# Side-chain chemistry of a minibinder for a bacterial UBC core domain-containing protein

The surface this binder covers is formed by two helical stretches and nearby loops of a bacterial UBC core domain-containing protein. Valine, isoleucine and leucine side chains make a hydrophobic patch there, bordered by charged and polar groups.

Target sequence: MTPEVEIAIAELKQVFAEHKIDVDPEDQGGAYVVVHDLGIGERYTPSQTWVGFTINFQYPRSDVYPHFIDPDIHRFDGAGFGQGISGPINWHNRNAIQISRRSNHWNPTHDTAAIKLLKVLEWIRKQ

Starting minibinder, 64 residues: MSIERAIQIALAGANRDSRNYLKRALEENGVSVEEFKEMVRAYDSGLSPEELEEVLAQIEELLN

Modelled complex:
Amino acid sequence: MTPEVEIAIAELKQVFAEHKIDVDPEDQGGAYVVVHDLGIGERYTPSQTWVGFTINFQYPRSDVYPHFIDPDIHRFDGAGFGQGISGPINWHNRNAIQISRRSNHWNPTHDTAAIKLLKVLEWIRKQ
Amino acid sequence: MSIERAIQIALAGANRDSRNYLKRALEENGVSVEEFKEMVRAYDSGLSPEELEEVLAQIEELLN
Repeated sequence: MTPEVEIAIAELKQVFAEHKIDVDPEDQGGAYVVVHDLGIGERYTPSQTWVGFTINFQYPRSDVYPHFIDPDIHRFDGAGFGQGISGPINWHNRNAIQISRRSNHWNPTHDTAAIKLLKVLEWIRKQ
Repeated sequence: MSIERAIQIALAGANRDSRNYLKRALEENGVSVEEFKEMVRAYDSGLSPEELEEVLAQIEELLN
């Protein structure tokens, strides 16, 4: 992994210290990351999911997106998912639903994989 | 843990996931919750006034 990706993972472990985090290095210097048992709110059943994403070797110059969640997740009210959610799809040997939340203004000096995951979780919880 | 990073984390999501990180950062830097809220308000986040007040309310509920 690149030094910048290692720093991103260290921050993820600090912010999400209560959660199991799987890290699998990517050949070019990125990483595949899975954060387990994240709460996504009561609008969903199940209300917890793993969240997976790839940190590209060019990080922090590149955005961290898309994200992937457990394909068994459904809205409790029976409504379909909104725009930016698709699947099922395979990501890193997992069957998943894809969440495509591209940053409007990715800022390489401020935005990190941990910050992005927090933003995506807040977005999911409000849908 | 820097206080500037804590501000950025809170703006991304002041919630159960970030609570312990934020508490440690404030404690390590000797910053009160009230001081932290002022720092967040002053930060150039690009949030609307409404979004900023939501973040500040979340910080208050989470850390007090």

All structures and binding outcomes described here come from computation, and none from experiment. Each mutant is made from the current lead, the best design so far, and compared with it.

## Gly13 to Arg

Gly13 sits in the loop after the binder's first helix and only grazes target Leu118 and Glu122. Arginine here is predicted to be harmful, so the starting design stays. The mutant cannot be placed reliably on the target, leaving no contacts to interpret. The loop may accommodate a long, charged side chain poorly.

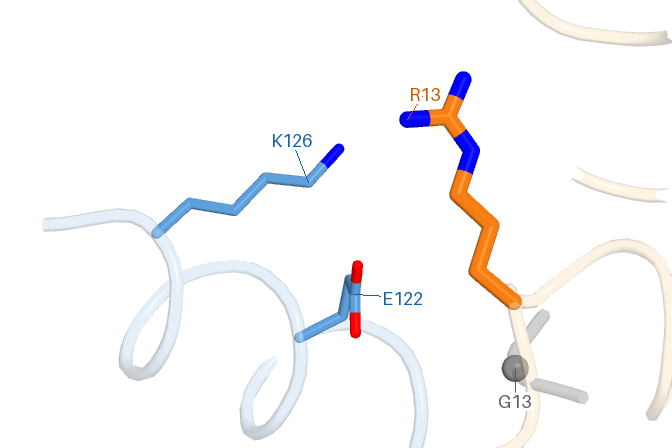
Binder Gly13 to Arg, with the old residue in gray, the new one in orange, and target Glu122 and Lys126 in blue. Each close-up shows one of several predicted models, with close polar atoms joined by dashes; the text follows the consensus of the predictions, so the two can differ.

## Tyr21 to Leu and Tyr43 to His

Binder Tyr21, in helix 2, rests against target Gln14 and Val15, while Tyr43, in a binder loop, brushes target His110. The pair is predicted to be harmful and is dropped. No dependable bound structure emerges. Leucine may cover less surface than the aromatic ring, but the two mutations cannot be judged separately.

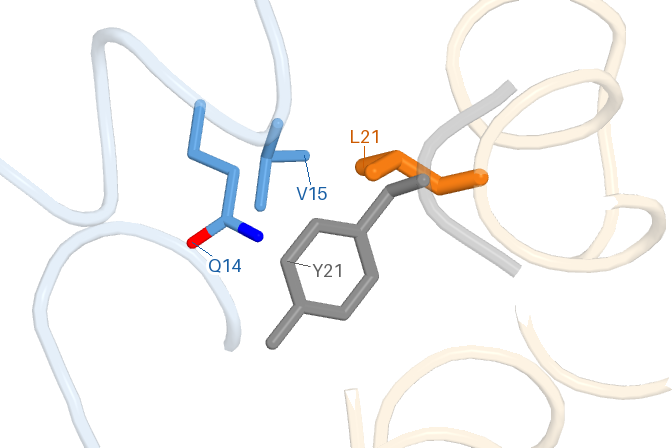
Binder Tyr21 to Leu, beside target Gln14 and Val15.

## Glu54 to Asp

In binder helix 4, Glu54 scarcely reaches target Lys126. Shortening it is predicted to be harmless, with no real gain, and the current lead is unchanged. Aspartate makes no lasting target contact, which suggests a peripheral position.

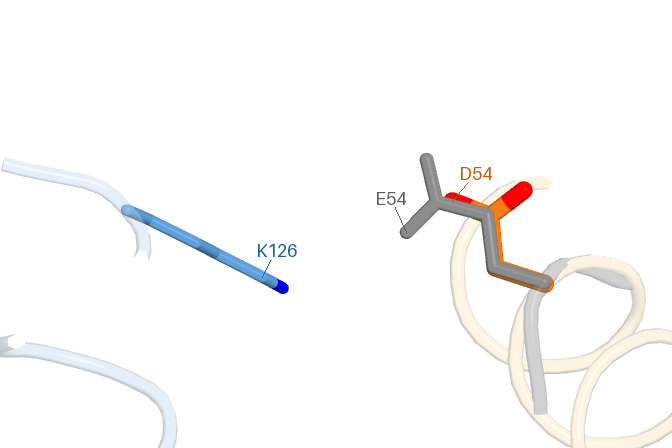
Binder Glu54 to Asp, with target Lys126.

## Arg5 to Met and Glu54 to Asn

Arg5, in binder helix 1, forms a salt bridge with target Glu11 and a hydrogen bond to the backbone of target His110. Binder Glu54 just reaches target Lys126. Changing both is predicted to be harmful, and neither mutation is kept. The mutant's placement is uncertain. Methionine cannot reproduce arginine's polar interactions, making it the likelier cause, although it is not tested alone.

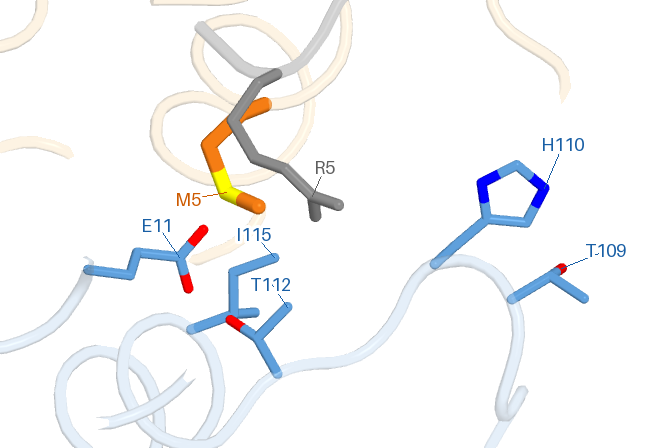
Binder Arg5 to Met, among target Glu11, Thr109, His110, Thr112 and Ile115.

## Ala12 to Gln and Asn20 to Ala

The binder's loop residue Ala12 nestles against target Ile115, Leu118 and Lys119, and its helix 2 residue Asn20 hydrogen-bonds to target Glu18. This combination is predicted to be harmful and is set aside. It yields no trustworthy complex. Crowding by glutamine, loss of the asparagine's hydrogen bond, or both could be responsible.

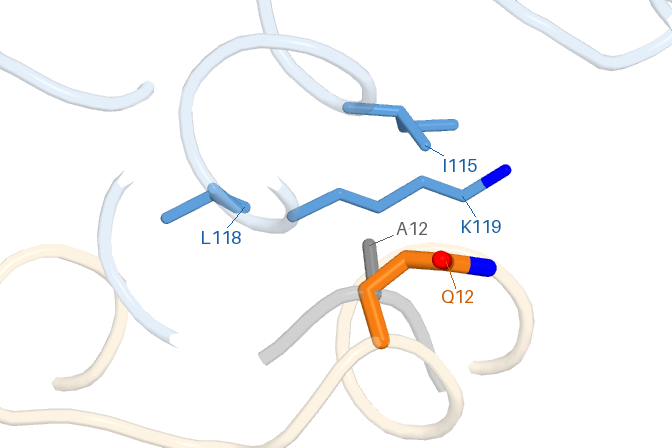
Binder Ala12 to Gln, with target Ile115, Leu118 and Lys119.

## Gln8 to Arg

Gln8, in binder helix 1, lies against target His110. The mutation is predicted to be helpful, and this mutant becomes the current lead. Arginine keeps the packing and adds hydrogen bonds to both the side chain and backbone of that histidine. A closer fit may contribute, though new bonds in a model need not be the cause of a gain.

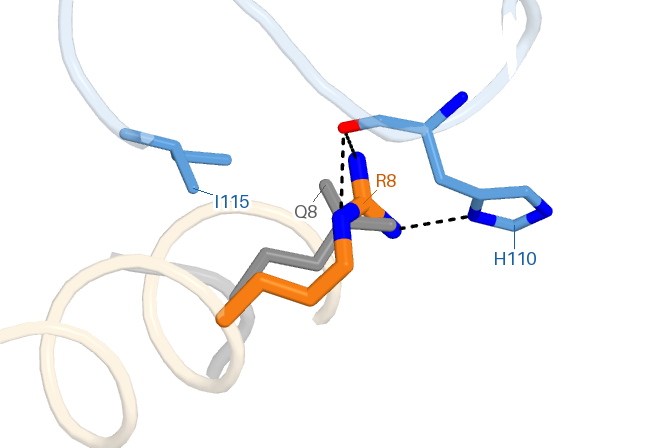
Binder Gln8 to Arg, near target His110 and Ile115.

## Arg8 to Met

Binder Arg8 now holds target His110 through packing and hydrogen bonds. Swapping it for methionine is predicted to be harmless but no better, so arginine stays. Methionine retains only the packing, and binder Ile9 loses contact with target Ile115. Apparently neither hydrogen bonding nor positive charge is essential at position 8.

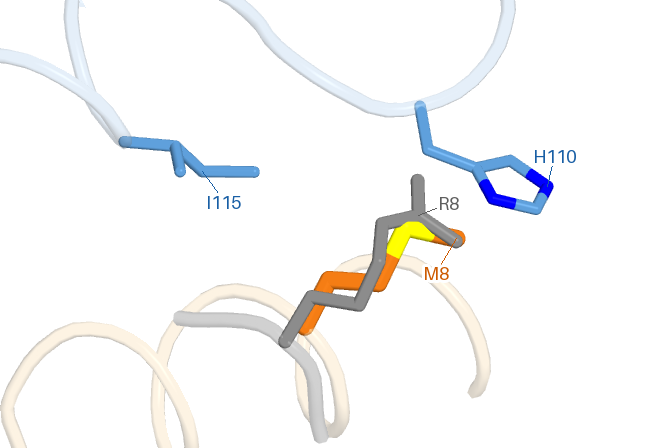
Binder Arg8 to Met, near target His110 and Ile115.

## Met1 to Gln and Gly13 to Pro

Met1, at the binder's amino terminus, makes glancing contact with target Gln14, as binder Gly13 does with target Leu118 and Glu122. Together the mutations are predicted to be helpful, and both enter the current lead.

Gln1 has no persistent partner and Pro13 only brushes target Glu122, but contacts shift elsewhere. Binder Arg5, Ile9 and Arg16 gain packing against target Glu11, Val15 and Arg125, respectively. Binder Ala12 loses target Leu118 and Lys119, and binder Asp17 loses target Phe16. Proline restricts a backbone that glycine leaves flexible and may settle the loop, though neither mutation can be credited alone.

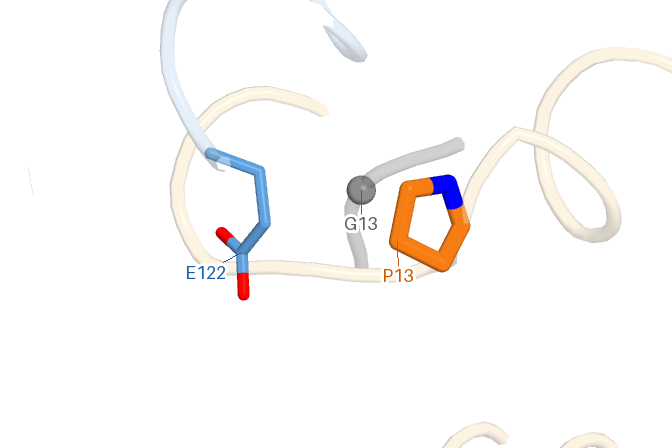
Binder Gly13 to Pro, with target Glu122.

## Glu54 to Lys

In the current lead, Glu54 has no stable contact with the target. Reversing its charge is predicted to be harmless, making too little difference to be kept. Lysine also finds no partner, although binder Ala12 regains target Leu118. This position probably lies too far out for its charge to matter.

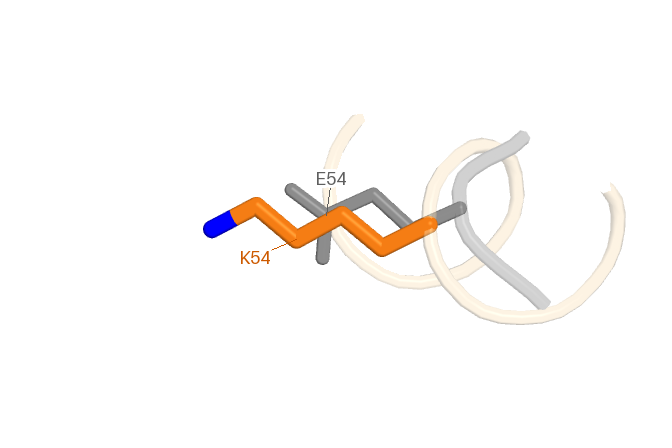
Binder Glu54 to Lys, with no target residue near enough to draw.

## Asn15 to Tyr and Tyr43 to Ser

Both binder loop residues make hydrogen bonds at this stage: Asn15 to target Glu122, and Tyr43 to target His110, against which it also packs. The double mutation is predicted to be very harmful and is discarded. No convincing bound arrangement is found. Added bulk at position 15 or the missing ring at position 43 could explain this, but their effects are entangled.

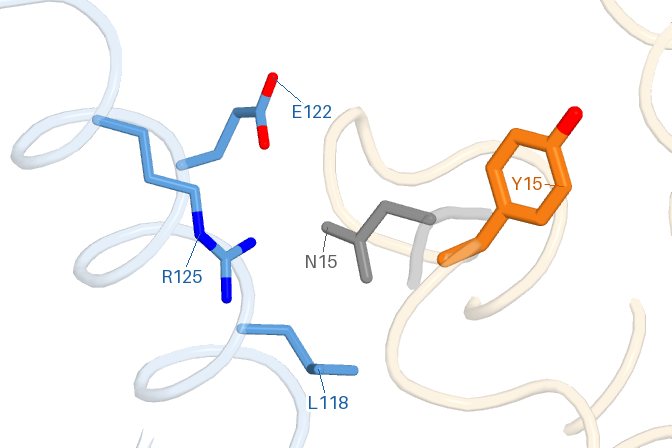
Binder Asn15 to Tyr, with target Leu118, Glu122 and Arg125.

## Ala12 to Val

Binder Ala12 currently rests on target Ile115. Valine is predicted to be harmful, so alanine remains. The larger side chain meets target Leu118 and Lys119 instead, while binder Ile9 loses target Val15 and Leu118, and binder Asn15 loses its bond to target Glu122. A branched residue here seems to wedge its neighbors away from the target.

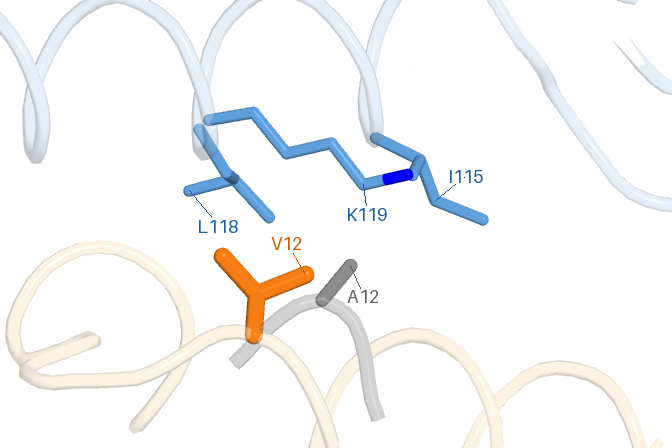
Binder Ala12 to Val, beside target Ile115, Leu118 and Lys119.

## Arg16 to Asp

Arg16, in binder helix 2, lies against target Arg125, bringing two positive charges close together. Aspartate is predicted to be very helpful, and the mutant takes over as the current lead.

Asp16 itself makes no sustained target contact. Binder Ala12, Pro13 and Asp17 gain packing on target Leu118, Lys119 and Phe16, respectively. Meanwhile, binder Asn15 and Asn20 lose their hydrogen bonds to target Glu122 and Glu18, and binder Asp17 loses its salt bridge to target Arg125. Relief of repulsion, along with the new packing, plausibly outweighs those polar losses.

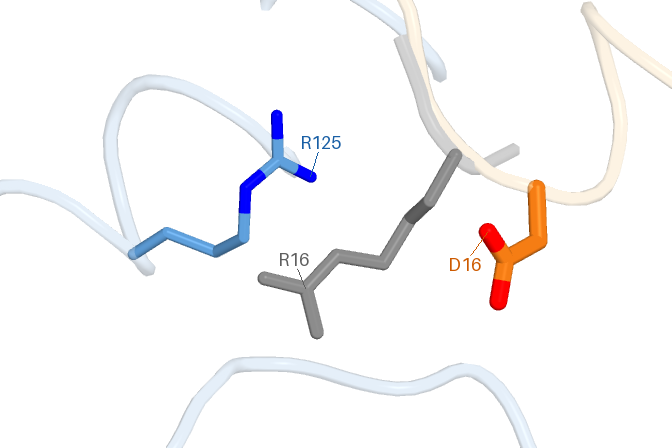
Binder Arg16 to Asp, with target Arg125.

## Arg8 to Glu

Binder Arg8 now forms a salt bridge with target Glu11 and leans on target His110. The charge reversal is predicted to be harmless, leaving the design about level, and arginine is retained. Glutamate packs against the histidine and hydrogen-bonds to it. Binder Arg5 loses its packing on target Glu11 and its bond to target Gln14, and binder Ile9 loses target Leu118.

Positive, neutral and negative side chains thus all serve at position 8, and all touch target His110. So does the original glutamine, however, and the contacts do not explain why it fares worse.

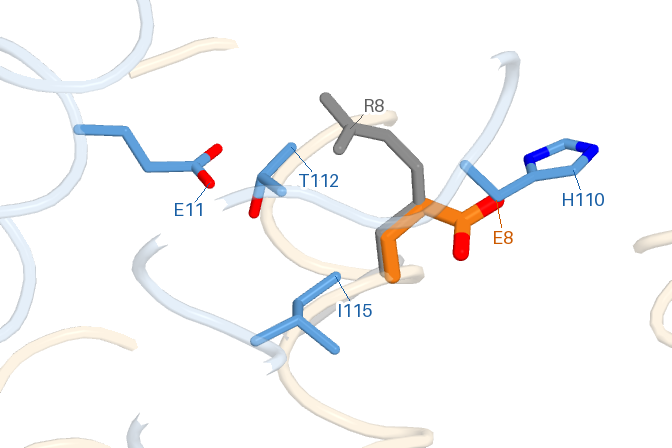
Binder Arg8 to Glu, among target Glu11, His110, Thr112 and Ile115.

## Arg24 to Tyr

From binder helix 2, Arg24 donates a hydrogen bond to the backbone of target Gln14. Putting tyrosine there is predicted to be harmful, and the current lead stands. The ring finds no steady contact. Arginine's flexible reach probably allows a bond that the stiffer tyrosine cannot make.

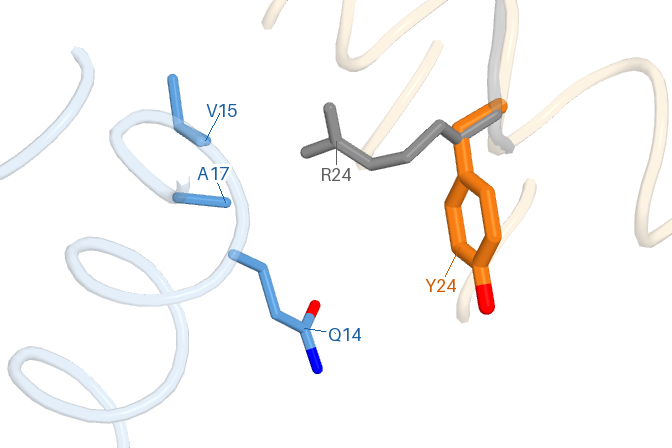
Binder Arg24 to Tyr, with target Gln14, Val15 and Ala17.

## Ala12 to Val in the Asp16 background

With Asp16 in the binder, its Ala12 touches both Ile115 and Leu118 of the target. In this setting valine is predicted to be very harmful and is rejected. It again shifts to target Leu118 and Lys119. Binder Asn20 recovers its bond to target Glu18, but binder Ile9 loses target Val15 and binder Pro13 loses target Lys119. Disturbed packing in both backgrounds suggests room for only a small side chain.

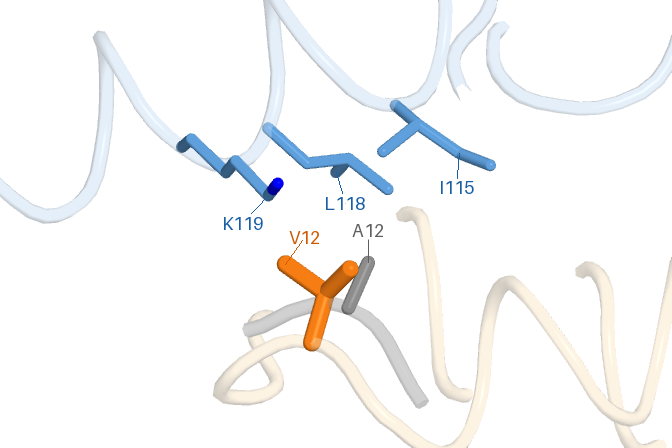
Ala12 to Val in the Asp16 binder, with target Ile115, Leu118 and Lys119.

## Pro13 to Glu

Binder Pro13 now sits against target Lys119 and Glu122. Its replacement is predicted to be very harmful, so proline stays. Glutamate touches both residues and target Leu118, but brings its negative charge near that of Glu122.

Binder Asn15 and Asp17 regain their polar links to target Glu122 and Arg125, and binder Asn20 touches target Glu18. However, binder Ala12 loses target Leu118, and Asp17 gives up its packing on target Phe16 and its bond to target His19. Repulsion and a looser loop may both contribute. Since arginine also fares poorly here, the sign of the charge is unlikely to be the whole explanation.

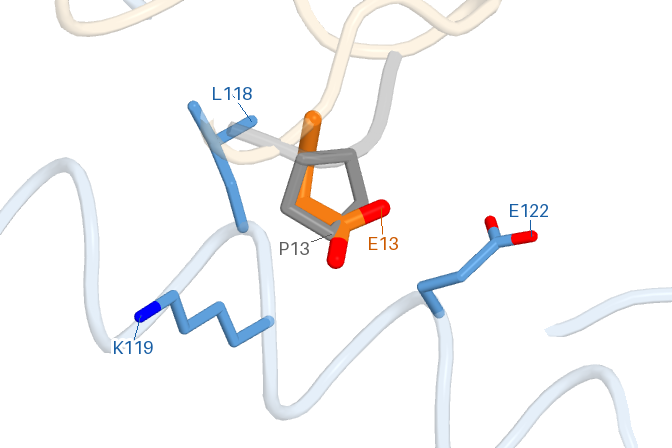
Binder Pro13 to Glu, beside target Leu118, Lys119 and Glu122.

## Ile9 to Met

Ile9, in binder helix 1, fits against the target's hydrophobic Val15, Ile115 and Leu118. Methionine is predicted to be harmful and is not adopted. It keeps those partners and also reaches target Glu11, yet binder Ala12 loses target Leu118. Compact, branched isoleucine probably matches this patch better than a longer, flexible chain.

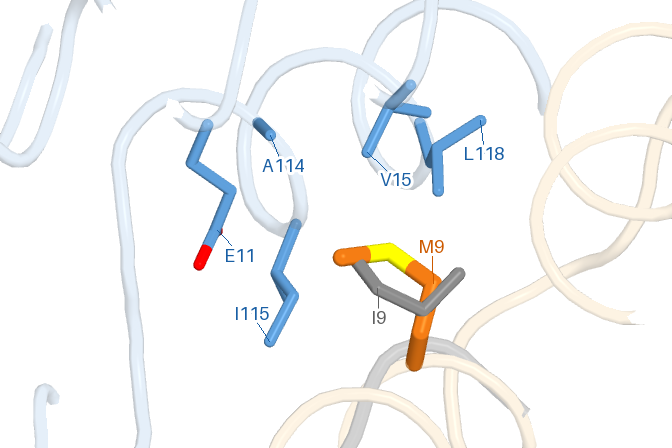
Binder Ile9 to Met, among target Glu11, Val15, Ala114, Ile115 and Leu118.

## The resulting design

The best design overall carries Met1 to Gln, Gln8 to Arg, Gly13 to Pro and Arg16 to Asp. It is predicted to bind far better than the starting design, and its interface is modelled with confidence.

Final sequence: QSIERAIRIALAPANDDSRNYLKRALEENGVSVEEFKEMVRAYDSGLSPEELEEVLAQIEELLN

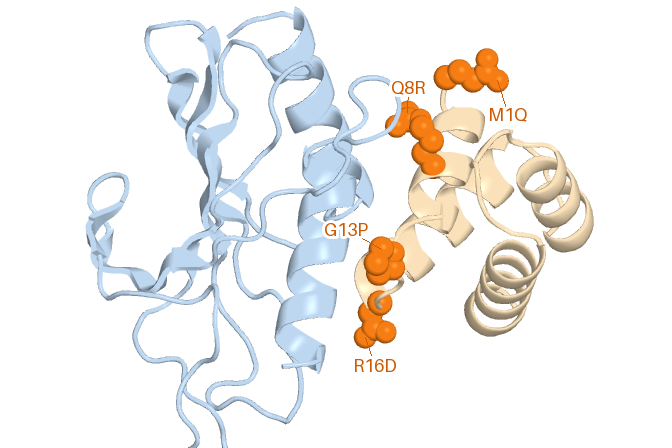
The whole final complex, with the target in pale blue, the binder in pale orange, and side chains that differ from the start as orange spheres.

## What this target wants from a binder

The predictions favor a closely fitted hydrophobic center. Binder Ile9 covers target Val15, Ile115 and Leu118, with Ala12 and Ser18 packing alongside, while binder Tyr21 lies over target Gln14 and Val15. Position 9 prefers isoleucine to methionine, and position 12 does best kept small. Proline is favored at position 13, where long, charged residues are best avoided.

Around this center, the favored design keeps polar side chains with good reach. Binder Arg5 pairs with target Glu11, Arg24 bonds to the backbone of target Gln14, Asp17 to target His19, and Tyr43 to target His110. Support for binder Arg5, Tyr21 and Tyr43 is less direct, since each is changed only in a double mutant. Binder position 8 accepts arginine, methionine or glutamate against target His110, and position 54 tolerates either charge.

Finally, the predictions favor keeping like charges apart: avoid a positive residue at binder position 16, near target Arg125, and a negative one at position 13, near target Glu122. Extra hydrogen bonds and salt bridges at the rim do not appear to compensate for disturbed packing at the center.